Design review of an antibody Fv against a Vibrio PepSY domain-containing protein

Target sequence, possibly a single domain of the protein: MKAIIAVVSVCMSLSAYAMTDQDICEAYGVAIASNSTHDQVHFFDEIRYRIENKSWSLSSEECNNLSMEAKYEFDVDLMIEMGTD

Starting Fv: VH: EVQLVESGGGLVQPGGSLRLSCAASGFTLGDYAMNWVRQAPGKGLEWVGEIFNKGGGGTTHYAESVKGRFTISRDDSKNSLYLQMNSLKTEDTAVYYCAREGLDLYSYYGKHLGESPWGQGTTVTVSS VL: DIVMTQTPLSLSVTPGQPASISCKSSQSVTFFEGFTLLNWVLQKPGQSPQRLIYEASNRDSGVPDRFSGSGSGTDFTLKISRVEAEDVGVYYCMQIYDNTTFGQGTKLEIK

Predicted starting complex, target first:
């Protein structure tokens, strides 16, 4: 149930405005894992915008860790879906 | 087209209070973080404090030299920023600027319109 | 607080000659992916400050291309390839990584 809700939340990308800072860091990680240059630029530009305009709450380390965790989880999920383990 | 105009400066005795105003035009002030910056006579720029935009919860931060004495606030209905200065000291004597912080997202991929995001300043003199 | 140290504090330059200003921060002002929260600001005589450079190396709109910013980590440089009379004023580096702090300023004069 939590994993299904998390996947739906990530796919609901009407605009970065509705996403929490954590959601954006995670979406950036998924964009890396899926090799989506468009999404990488999109989500990192939102990070830059929020930092520059003082509406950002996470440290550099916190955001990077969230991105890396989301990338890893996507890579693992993709291997499960594609593969005979 | 983008303008910031400070007012409310003047002469005040040590221990007194003043309230500075910064009226914004050409943009919605609540969409941006705003700074107060001061410049003592013959000296460099010194940050006083900031207020985050509405998306950042309107949180305020202050330089240690003014913390507890100065308060930044915003009135969205008047598109205005304020600096309440209490317990003023002679070292608070300066020109006070308000300044818009950040980037306009719509201008981020294009050229800035060339207007300065700083006001012209208002002078505060604290002396006996 | 992050301390910003500029050198030199004063420059006297013949028109048409280059100028270079150094700024050092007491700690890193860079977010991950190289996103650097360092600005350069110019205050011309009798005027309010104006931003020239954001994110260490990006020129603001309307800033001539003879101005260039560079640097990484804690060491930053503003260069003017050919100084003109209109470039006189005081230049400040400014970090916005943790609150805001300014360097001491570098006064540029024409010889």
């Amino acid at each position: 149930m939590k994993a299904i809700i998390a996947v739906v939340s990530v796919c609901m990308s009407l605009s970065a405005y509705a996403m929490t800072d954590q959601d954006i860091c995670e979406a950036y990680g998924v964009a890396i894992a899926s090799n989506s240059t468009h999404d990488q630029v999109h989500f990192f530009d939102e990070i830059r915008y929020r930092i520059e305009n003082k509406s950002w709450s996470l440290s550099s380390e916190e955001c990077n860790n969230l991105s890396m965790e989301a990338k890893y989880e996507f890579d693992v999920d993709l291997m499960i879906e594609m593969g005979t383990d | 087209e983008v303008q910031l105009v400070e007012s409310g400066g003047g002469l005040v005795q040590p221990g007194g209070s003043l309230r500075l105003s910064c009226a914004a035009s050409g943009f919605t002030l609540g969409d941006y973080a705003m700074n107060w910056v001061r410049q003592a006579p013959g000296k460099g720029l010194e940050w006083v404090g900031e207020i985050f935009n509405k998306g950042g919860g309107g949180t305020t931060h202050y330089a240690e030299s003014v913390k507890g004495r100065f308060t930044i606030s915003r009135d969205d209905s008047k598109n205005s920023l304020y600096l309440q200065m209490n317990s003023l000291k002679t070292e608070d004597t300066a020109v006070y600027y308000c300044a818009r912080e950040g980037l306009d997202l719509y201008s981020y991929y294009g050229k800035h319109l060339g207007e300065s995001p700083w006001g012209q300043g208002t002078t505060v003199t604290v002396s006996s | 607080d992050i301390v910003m140290t500029q050198t030199p504090l004063s420059l006297s330059v013949t028109p048409g000659q280059p100028a270079s200003i150094s700024c050092k921060s007491s700690q890193s002002v860079t977010f991950f992916e190289g996103f650097t929260l360092l600005n350069w600001v110019l205050q011309k005589p009798g005027q309010s400050p104006q931003r020239l450079i954001y994110e260490a190396s990006n020129r603001d709109s309307g800033v001539p291309d003879r101005f260039s910013g560079s640097g990484s980590g804690t060491d930053f440089t503003l260069k003017i390839s050919r100084v003109e009379a209109e470039d006189v004023g005081v230049y400040y580096c400014m970090q916005i990584y943790d609150n805001t702090t300014f360097g001491q300023g570098t006064k540029l004069e024409i010889k």

The site was largely helical, running along target F44 to N53, through a loop containing K54, and on to S60, C63 and N64, with Y28 alongside. CDR-L1 covered the hydrophobic surface around target F44 and I51, CDR-H3 lay against Y49 and E52, and CDR-H2 met N53 and K54. Numbering is sequential along each chain. Binder residues carry VH or VL, and unprefixed residues are the target's. All structures and binding outcomes were computed, not measured.

Each step mutated the parent sequence, meaning the best design up to that point. The first, L to R at VH position 103 with L to P at VH position 105, was predicted to bind more tightly than the start. VH R103 kept the leucine's backbone hydrogen bond to target N53, added a salt bridge to E52, and lay along Y49 and the like-charged R48. VH P105 still touched Y49, while VH E101 lost its salt bridge to K54. The arginine's wider reach may have helped, but neither mutation was tested alone. Both were carried forward.

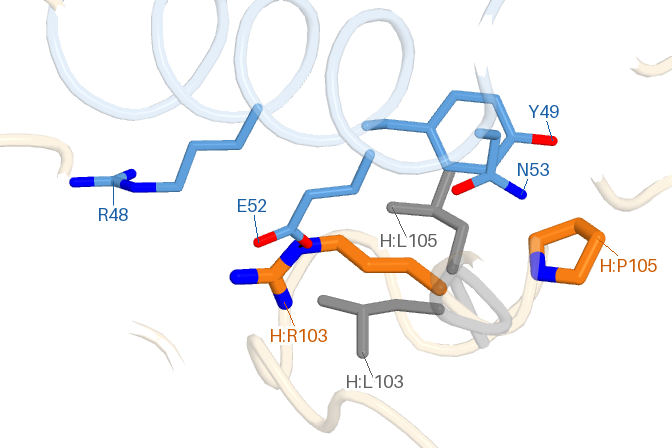
L to R at VH 103 and L to P at VH 105 near target R48, Y49, E52 and N53, with old side chains gray, new ones orange and target residues blue. The close-ups each come from a single predicted structure, whose polar contacts are dashed; the discussion ignores those that don't recur across predictions.

With T to N at VL position 30 and F to Y at VL position 32, predicted binding fell far behind the parent's. Neither residue at VL 30 made steady contact. VL Y32 lost the phenylalanine's packing against Y28 and N64 and its backbone hydrogen bond to S60, and VL E33 lost its hydrogen bond to Y28. The added hydroxyl may have displaced the loop.

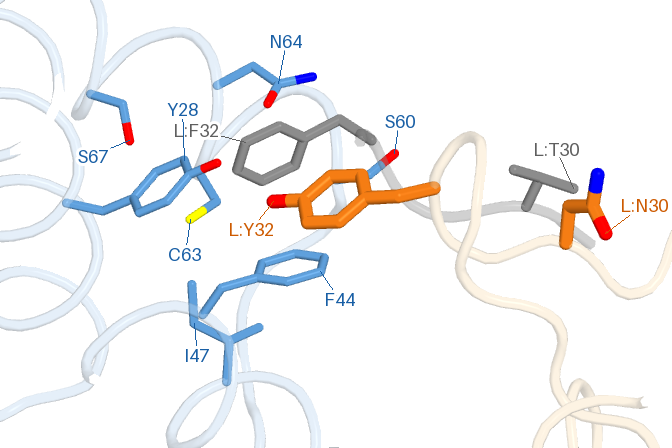
F to Y at VL 32 and T to N at VL 30, with target Y28, F44, S60, C63 and N64.

With F to A at VH position 52 and F to L at VL position 35, the Fv was expected to bind about as tightly as the parent. VH A52 still touched K54, now joined by VH E50. VL L35 retained F44 and R48 but did not reach I51 and E52 as the ring had. The parent sequence stayed unchanged.

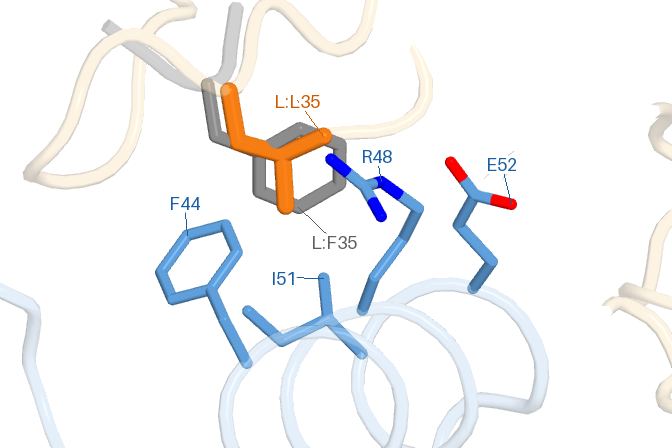
F to L at VL 35, with target F44, R48, I51 and E52.

R to K at VH position 103 with F to Q at VL position 35 was flagged as probably far looser. The model could not place this variant reliably. Lysine kept the charge but lacked arginine's flat guanidinium group, and glutamine replaced a ring that had covered F44 and I51, so either could have contributed.

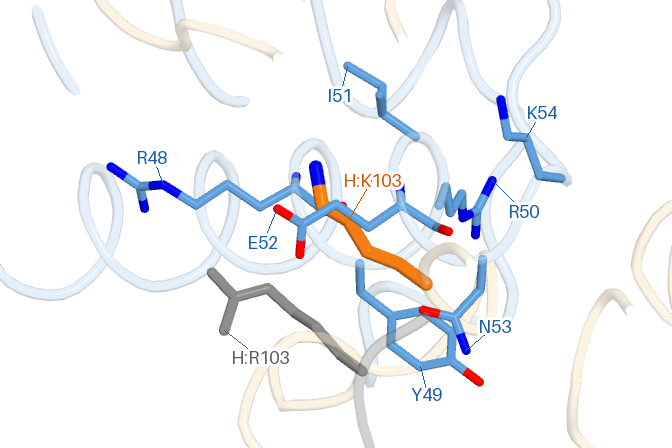
R to K at VH 103, laid onto the parent's pose, with target R48, Y49, E52 and N53.

Modelled binding after F to L at VH position 52 and F to I at VL position 31 trailed the parent's by a wide margin, and no dependable complex emerged. VH F52 had touched only K54, whereas VL F31 had nestled among I47, I51, W56, S59, S60 and C63. A shorter, branched side chain may have filled that hollow poorly.

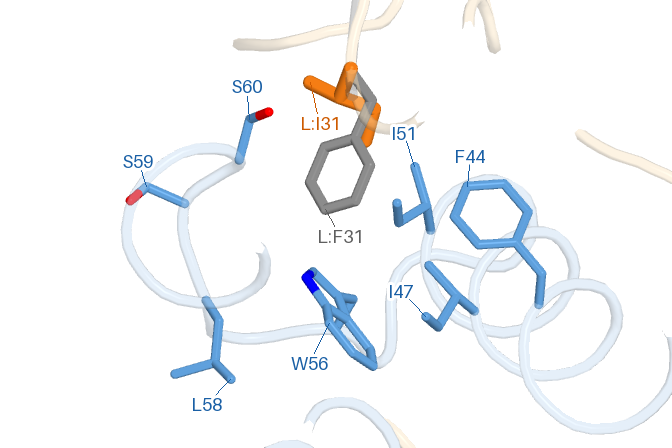
F to I at VL 31, laid onto the parent's pose, with target I47, I51, W56 and S60.

With G to T at VH position 102, F to L at VL position 32 and E to H at VL position 55, binding was expected to be much weaker. The mutations added bulk beside E52 and N53, took a ring away from Y28 and F44, and removed a negative charge near E52. The docking was too uncertain to separate these effects.

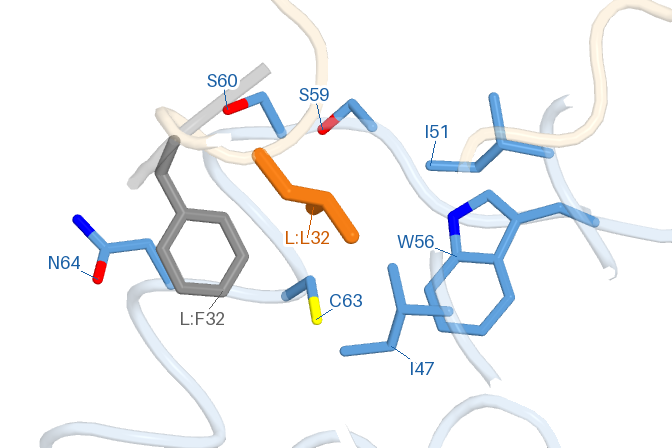
F to L at VL 32, laid onto the parent's pose, with target S60, C63 and N64.

P to L at VH position 105, E to Y at VL position 55 and N to Q at VL position 99 were together predicted to loosen binding greatly. In the parent, VH P105 touched Y49, VL E55 sat near E52 and VL N99 grazed K54. The variant had no trustworthy placement, and those modest contacts did not explain the loss.

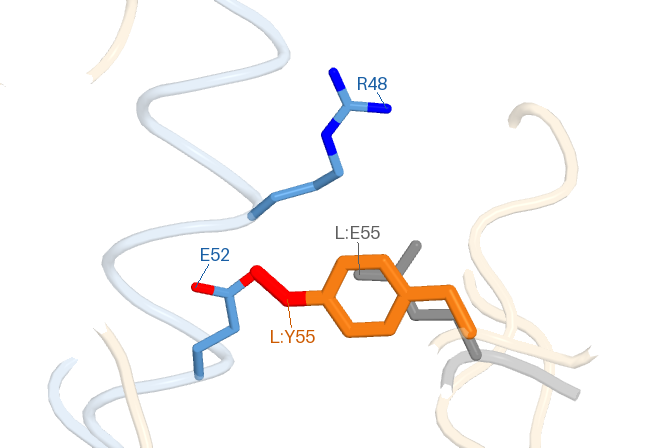
E to Y at VL 55, with target R48 and E52.

For R to N at VH position 103, D to F at VH position 104 and Y to L at VH position 108, computed binding fell far short of the parent's. The binding mode was unresolved. Asparagine could not have kept the salt bridge to E52, and the ring that had met H42 was also gone.

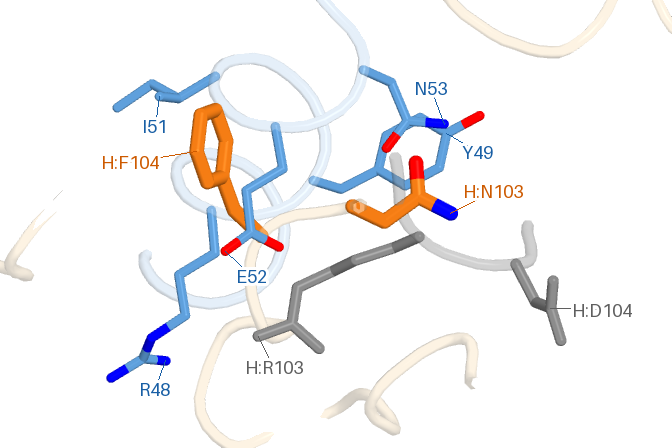
R to N at VH 103 and D to F at VH 104, laid onto the parent's pose, with target R48, Y49 and E52.

With N to P at VH position 53 and F to P at VL position 35, the Fv was expected to bind far less tightly, and it found no convincing position. VH N53 had rested on target N53, and VL F35 had spanned F44, R48, I51 and E52. Proline probably gave up much of that packing and may have distorted both loops.

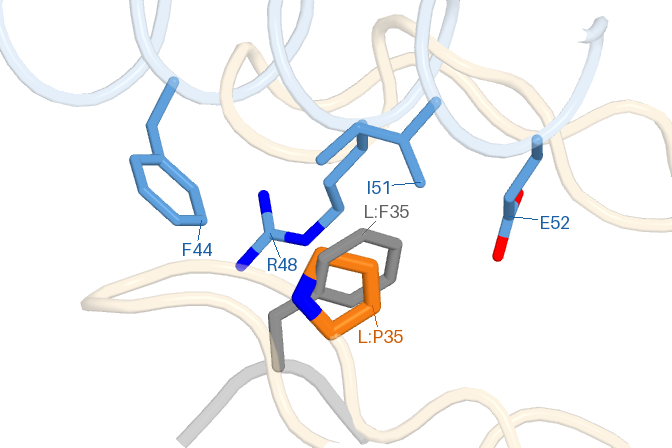
F to P at VL 35, laid onto the parent's pose, with target F44, R48, I51 and E52.

G to A at VH position 102 was predicted to be looser than the parent. Alanine pressed against E52, which glycine had only grazed, and VL N99 gained a backbone hydrogen bond to K54. However, VH R103 lost its packing against Y49 and E52 and its backbone hydrogen bond to N53. Even a methyl group seemed enough to unseat the neighbouring residue.

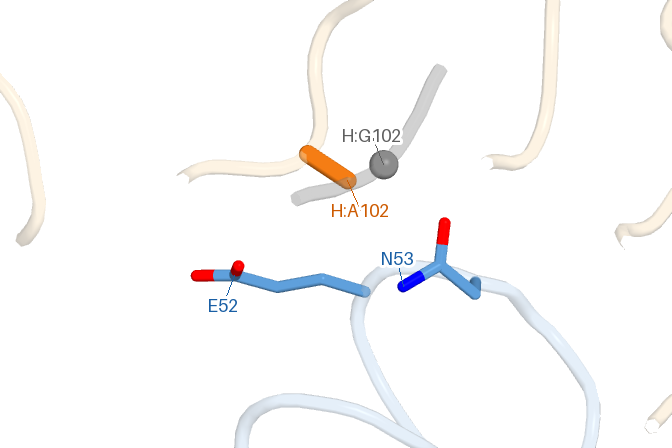
G to A at VH 102, with target E52 and N53.

Predicted binding with Y to F at VH position 108 trailed the parent's. Tyrosine had packed against H42, whereas phenylalanine held no steady contact, although VH Y109 picked up V41. The hydroxyl may have helped position this part of CDR-H3.

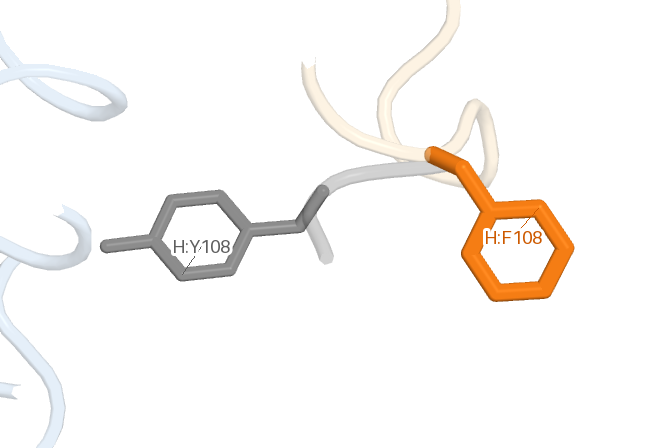
Y to F at VH 108, with the parent laid onto the new pose and no target residue close enough to draw.

With F to Q at VH position 52, G to N at VH position 56 and E to I at VL position 33, much weaker binding was expected. No reliable arrangement was found. Both VH positions had bordered K54, and isoleucine could not have supplied the hydrogen bond between VL E33 and Y28.

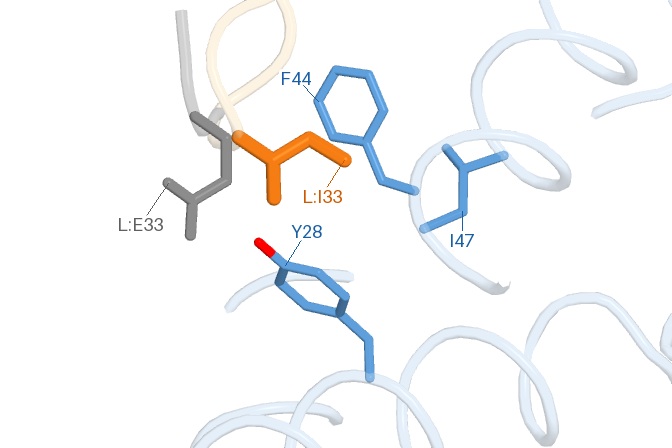
E to I at VL 33, with target Y28, F44 and I47.

I to Y at VL position 96 with Y to P at VL position 97 was modelled as far looser, with its orientation left in doubt. VL I96 had hydrogen-bonded to K54 through its backbone, while VL Y97 had only brushed S60. A larger ring beside a proline may have reshaped that backbone.

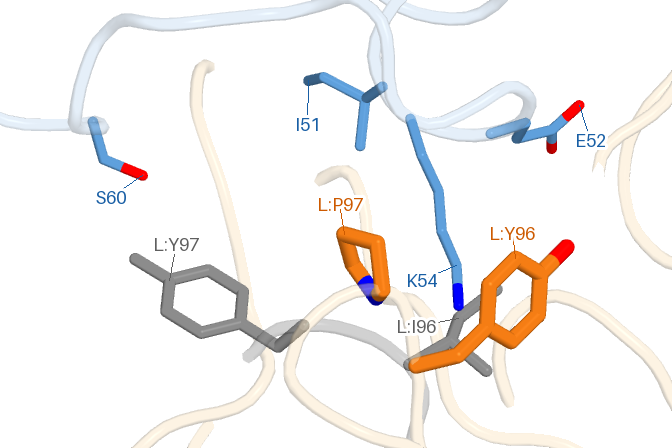
I to Y at VL 96 and Y to P at VL 97, with target I51, E52, K54 and S60.

After E to G at VL position 33, computed binding lagged far behind the parent's, and no credible complex formed. This single mutation removed a side chain that had packed against Y28 and F44 and hydrogen-bonded to Y28. Glycine may also have made CDR-L1 too flexible.

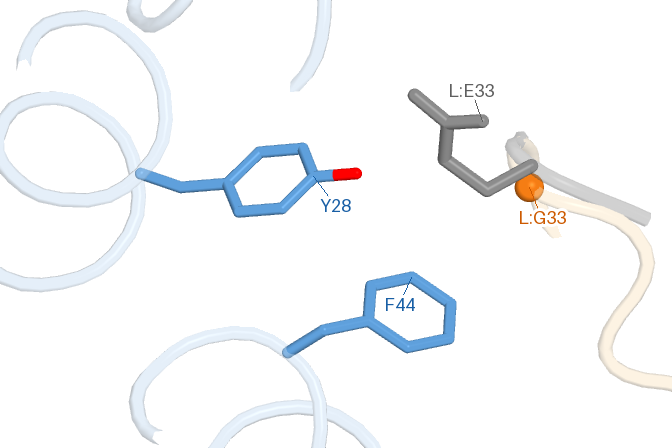
E to G at VL 33, with target Y28 and F44.

With F to A at VH position 52 alone, the Fv was expected to bind more tightly. Alanine kept contact with K54 and VH E50 gained it, suggesting that the ring had obstructed the glutamate's approach to the lysine. The mutation joined the parent sequence. Its earlier neutral pairing with VL L35 now implied that the leucine had cancelled the benefit.

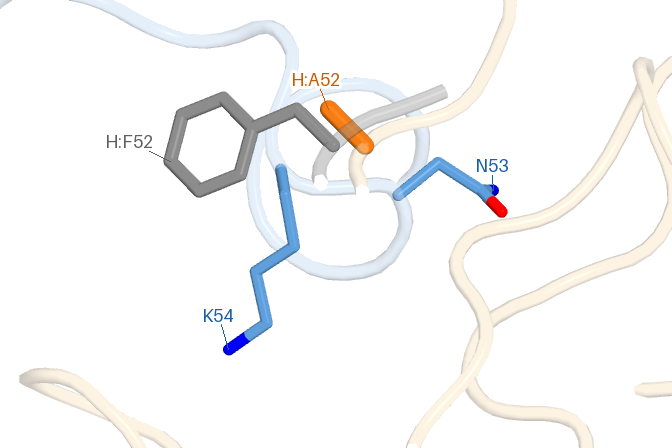
F to A at VH 52, with target N53 and K54.

E to L at VL position 33 was predicted to be far looser than the new parent. Leucine preserved the packing against Y28 and F44 but lost the hydrogen bond to Y28, and VH R103 lost a backbone hydrogen bond to E52. Together with the glycine and isoleucine variants, this suggested that hydrophobic contact could not replace the carboxylate.

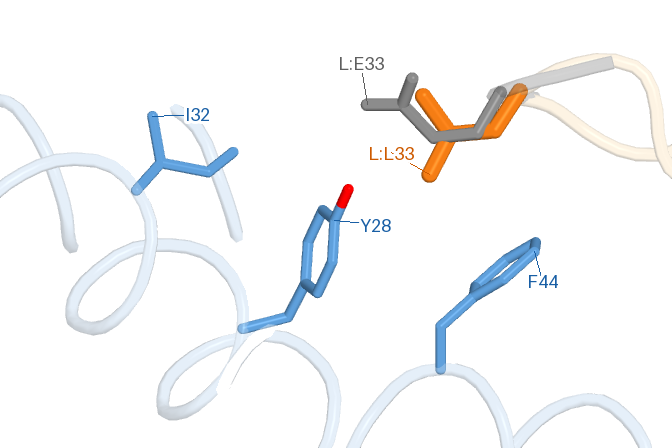
E to L at VL 33, with target Y28, I32 and F44.

With E to F at VH position 101, R to M at VH position 103 and F to Y at VL position 35, modelled binding surpassed the parent's. VH F101, like the glutamate, only grazed E52. VH M103 gave up the salt bridge but kept the backbone hydrogen bonds to E52 and N53, and lay against D45, R48 and Y49 without placing a positive charge beside R48. VL Y35 kept the ring's contacts and added a hydrogen bond to E52. Elsewhere, VH N53 gained a hydrogen bond to S55. No mutation could be credited individually, and all three were carried forward.

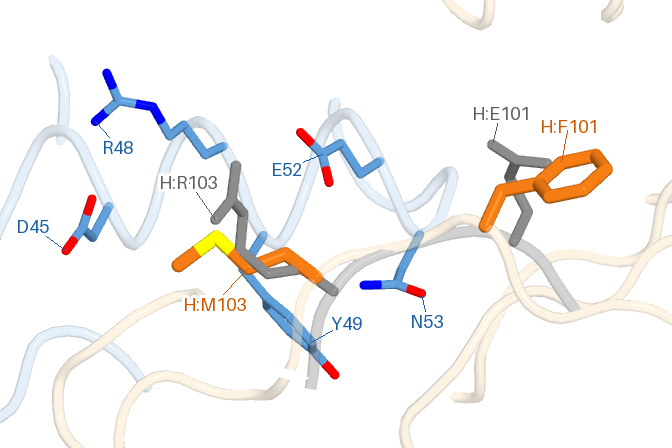
R to M at VH 103 and E to F at VH 101, with target D45, R48, Y49, E52 and N53.

With G to Y at VH position 55, D to Y at VH position 104 and Y to I at VL position 35, the Fv was expected to bind much less tightly. The new tyrosines reached Y17 and Y49 respectively, but VL I35 lost I51 and E52, hydrogen bond included. VH M103 also left D45 and R48, and VH N53 lost its bond to S55. The added packing apparently could not offset these losses.

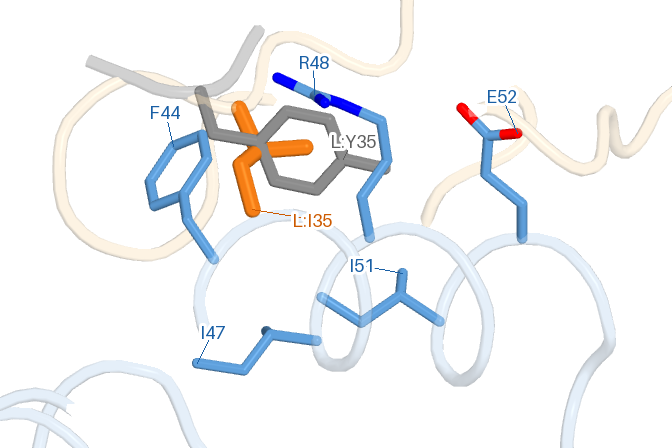
Y to I at VL 35, with target F44, R48, I51 and E52.

The best design overall carried VH A52, VH F101, VH M103, VH P105 and VL Y35. Its interface was modelled with confidence, and it was predicted to bind far more tightly than the start.

Final Fv: VH: EVQLVESGGGLVQPGGSLRLSCAASGFTLGDYAMNWVRQAPGKGLEWVGEIANKGGGGTTHYAESVKGRFTISRDDSKNSLYLQMNSLKTEDTAVYYCARFGMDPYSYYGKHLGESPWGQGTTVTVSS VL: DIVMTQTPLSLSVTPGQPASISCKSSQSVTFFEGYTLLNWVLQKPGQSPQRLIYEASNRDSGVPDRFSGSGSGTDFTLKISRVEAEDVGVYYCMQIYDNTTFGQGTKLEIK

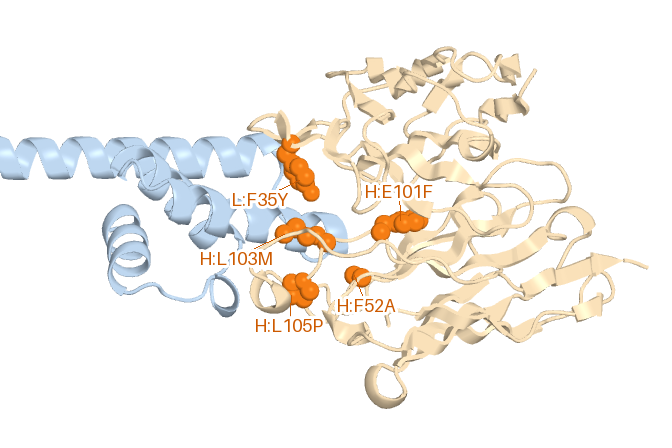
The whole final complex, with the target pale blue, the binder pale orange and side chains that differ from the start as orange spheres.

The predictions favored an aromatic CDR-L1 over the target's hydrophobic surface: phenylalanine at VL 31 against I47, I51 and W56, phenylalanine at VL 32 against Y28 and F44, and a ring at VL 35, where tyrosine could also bond to E52. VL 33 did best as glutamate, hydrogen-bonded to Y28. Around K54, they favored a small residue at VH 52, with VH E50 forming a salt bridge and the VL I96 backbone a hydrogen bond. In CDR-H3, they favored glycine at VH 102, tyrosine at VH 108, and a long, flexible side chain at VH 103 lying along R48 and Y49 with its backbone bonded to E52 and N53. They argued against non-aromatic residues at VL 35, glycine or hydrophobic residues at VL 33, and added bulk at VH 102. Substitutions at VL 31 and VL 32, and prolines at VH 53 and VL 97, also fared poorly, though these were tested only alongside other mutations.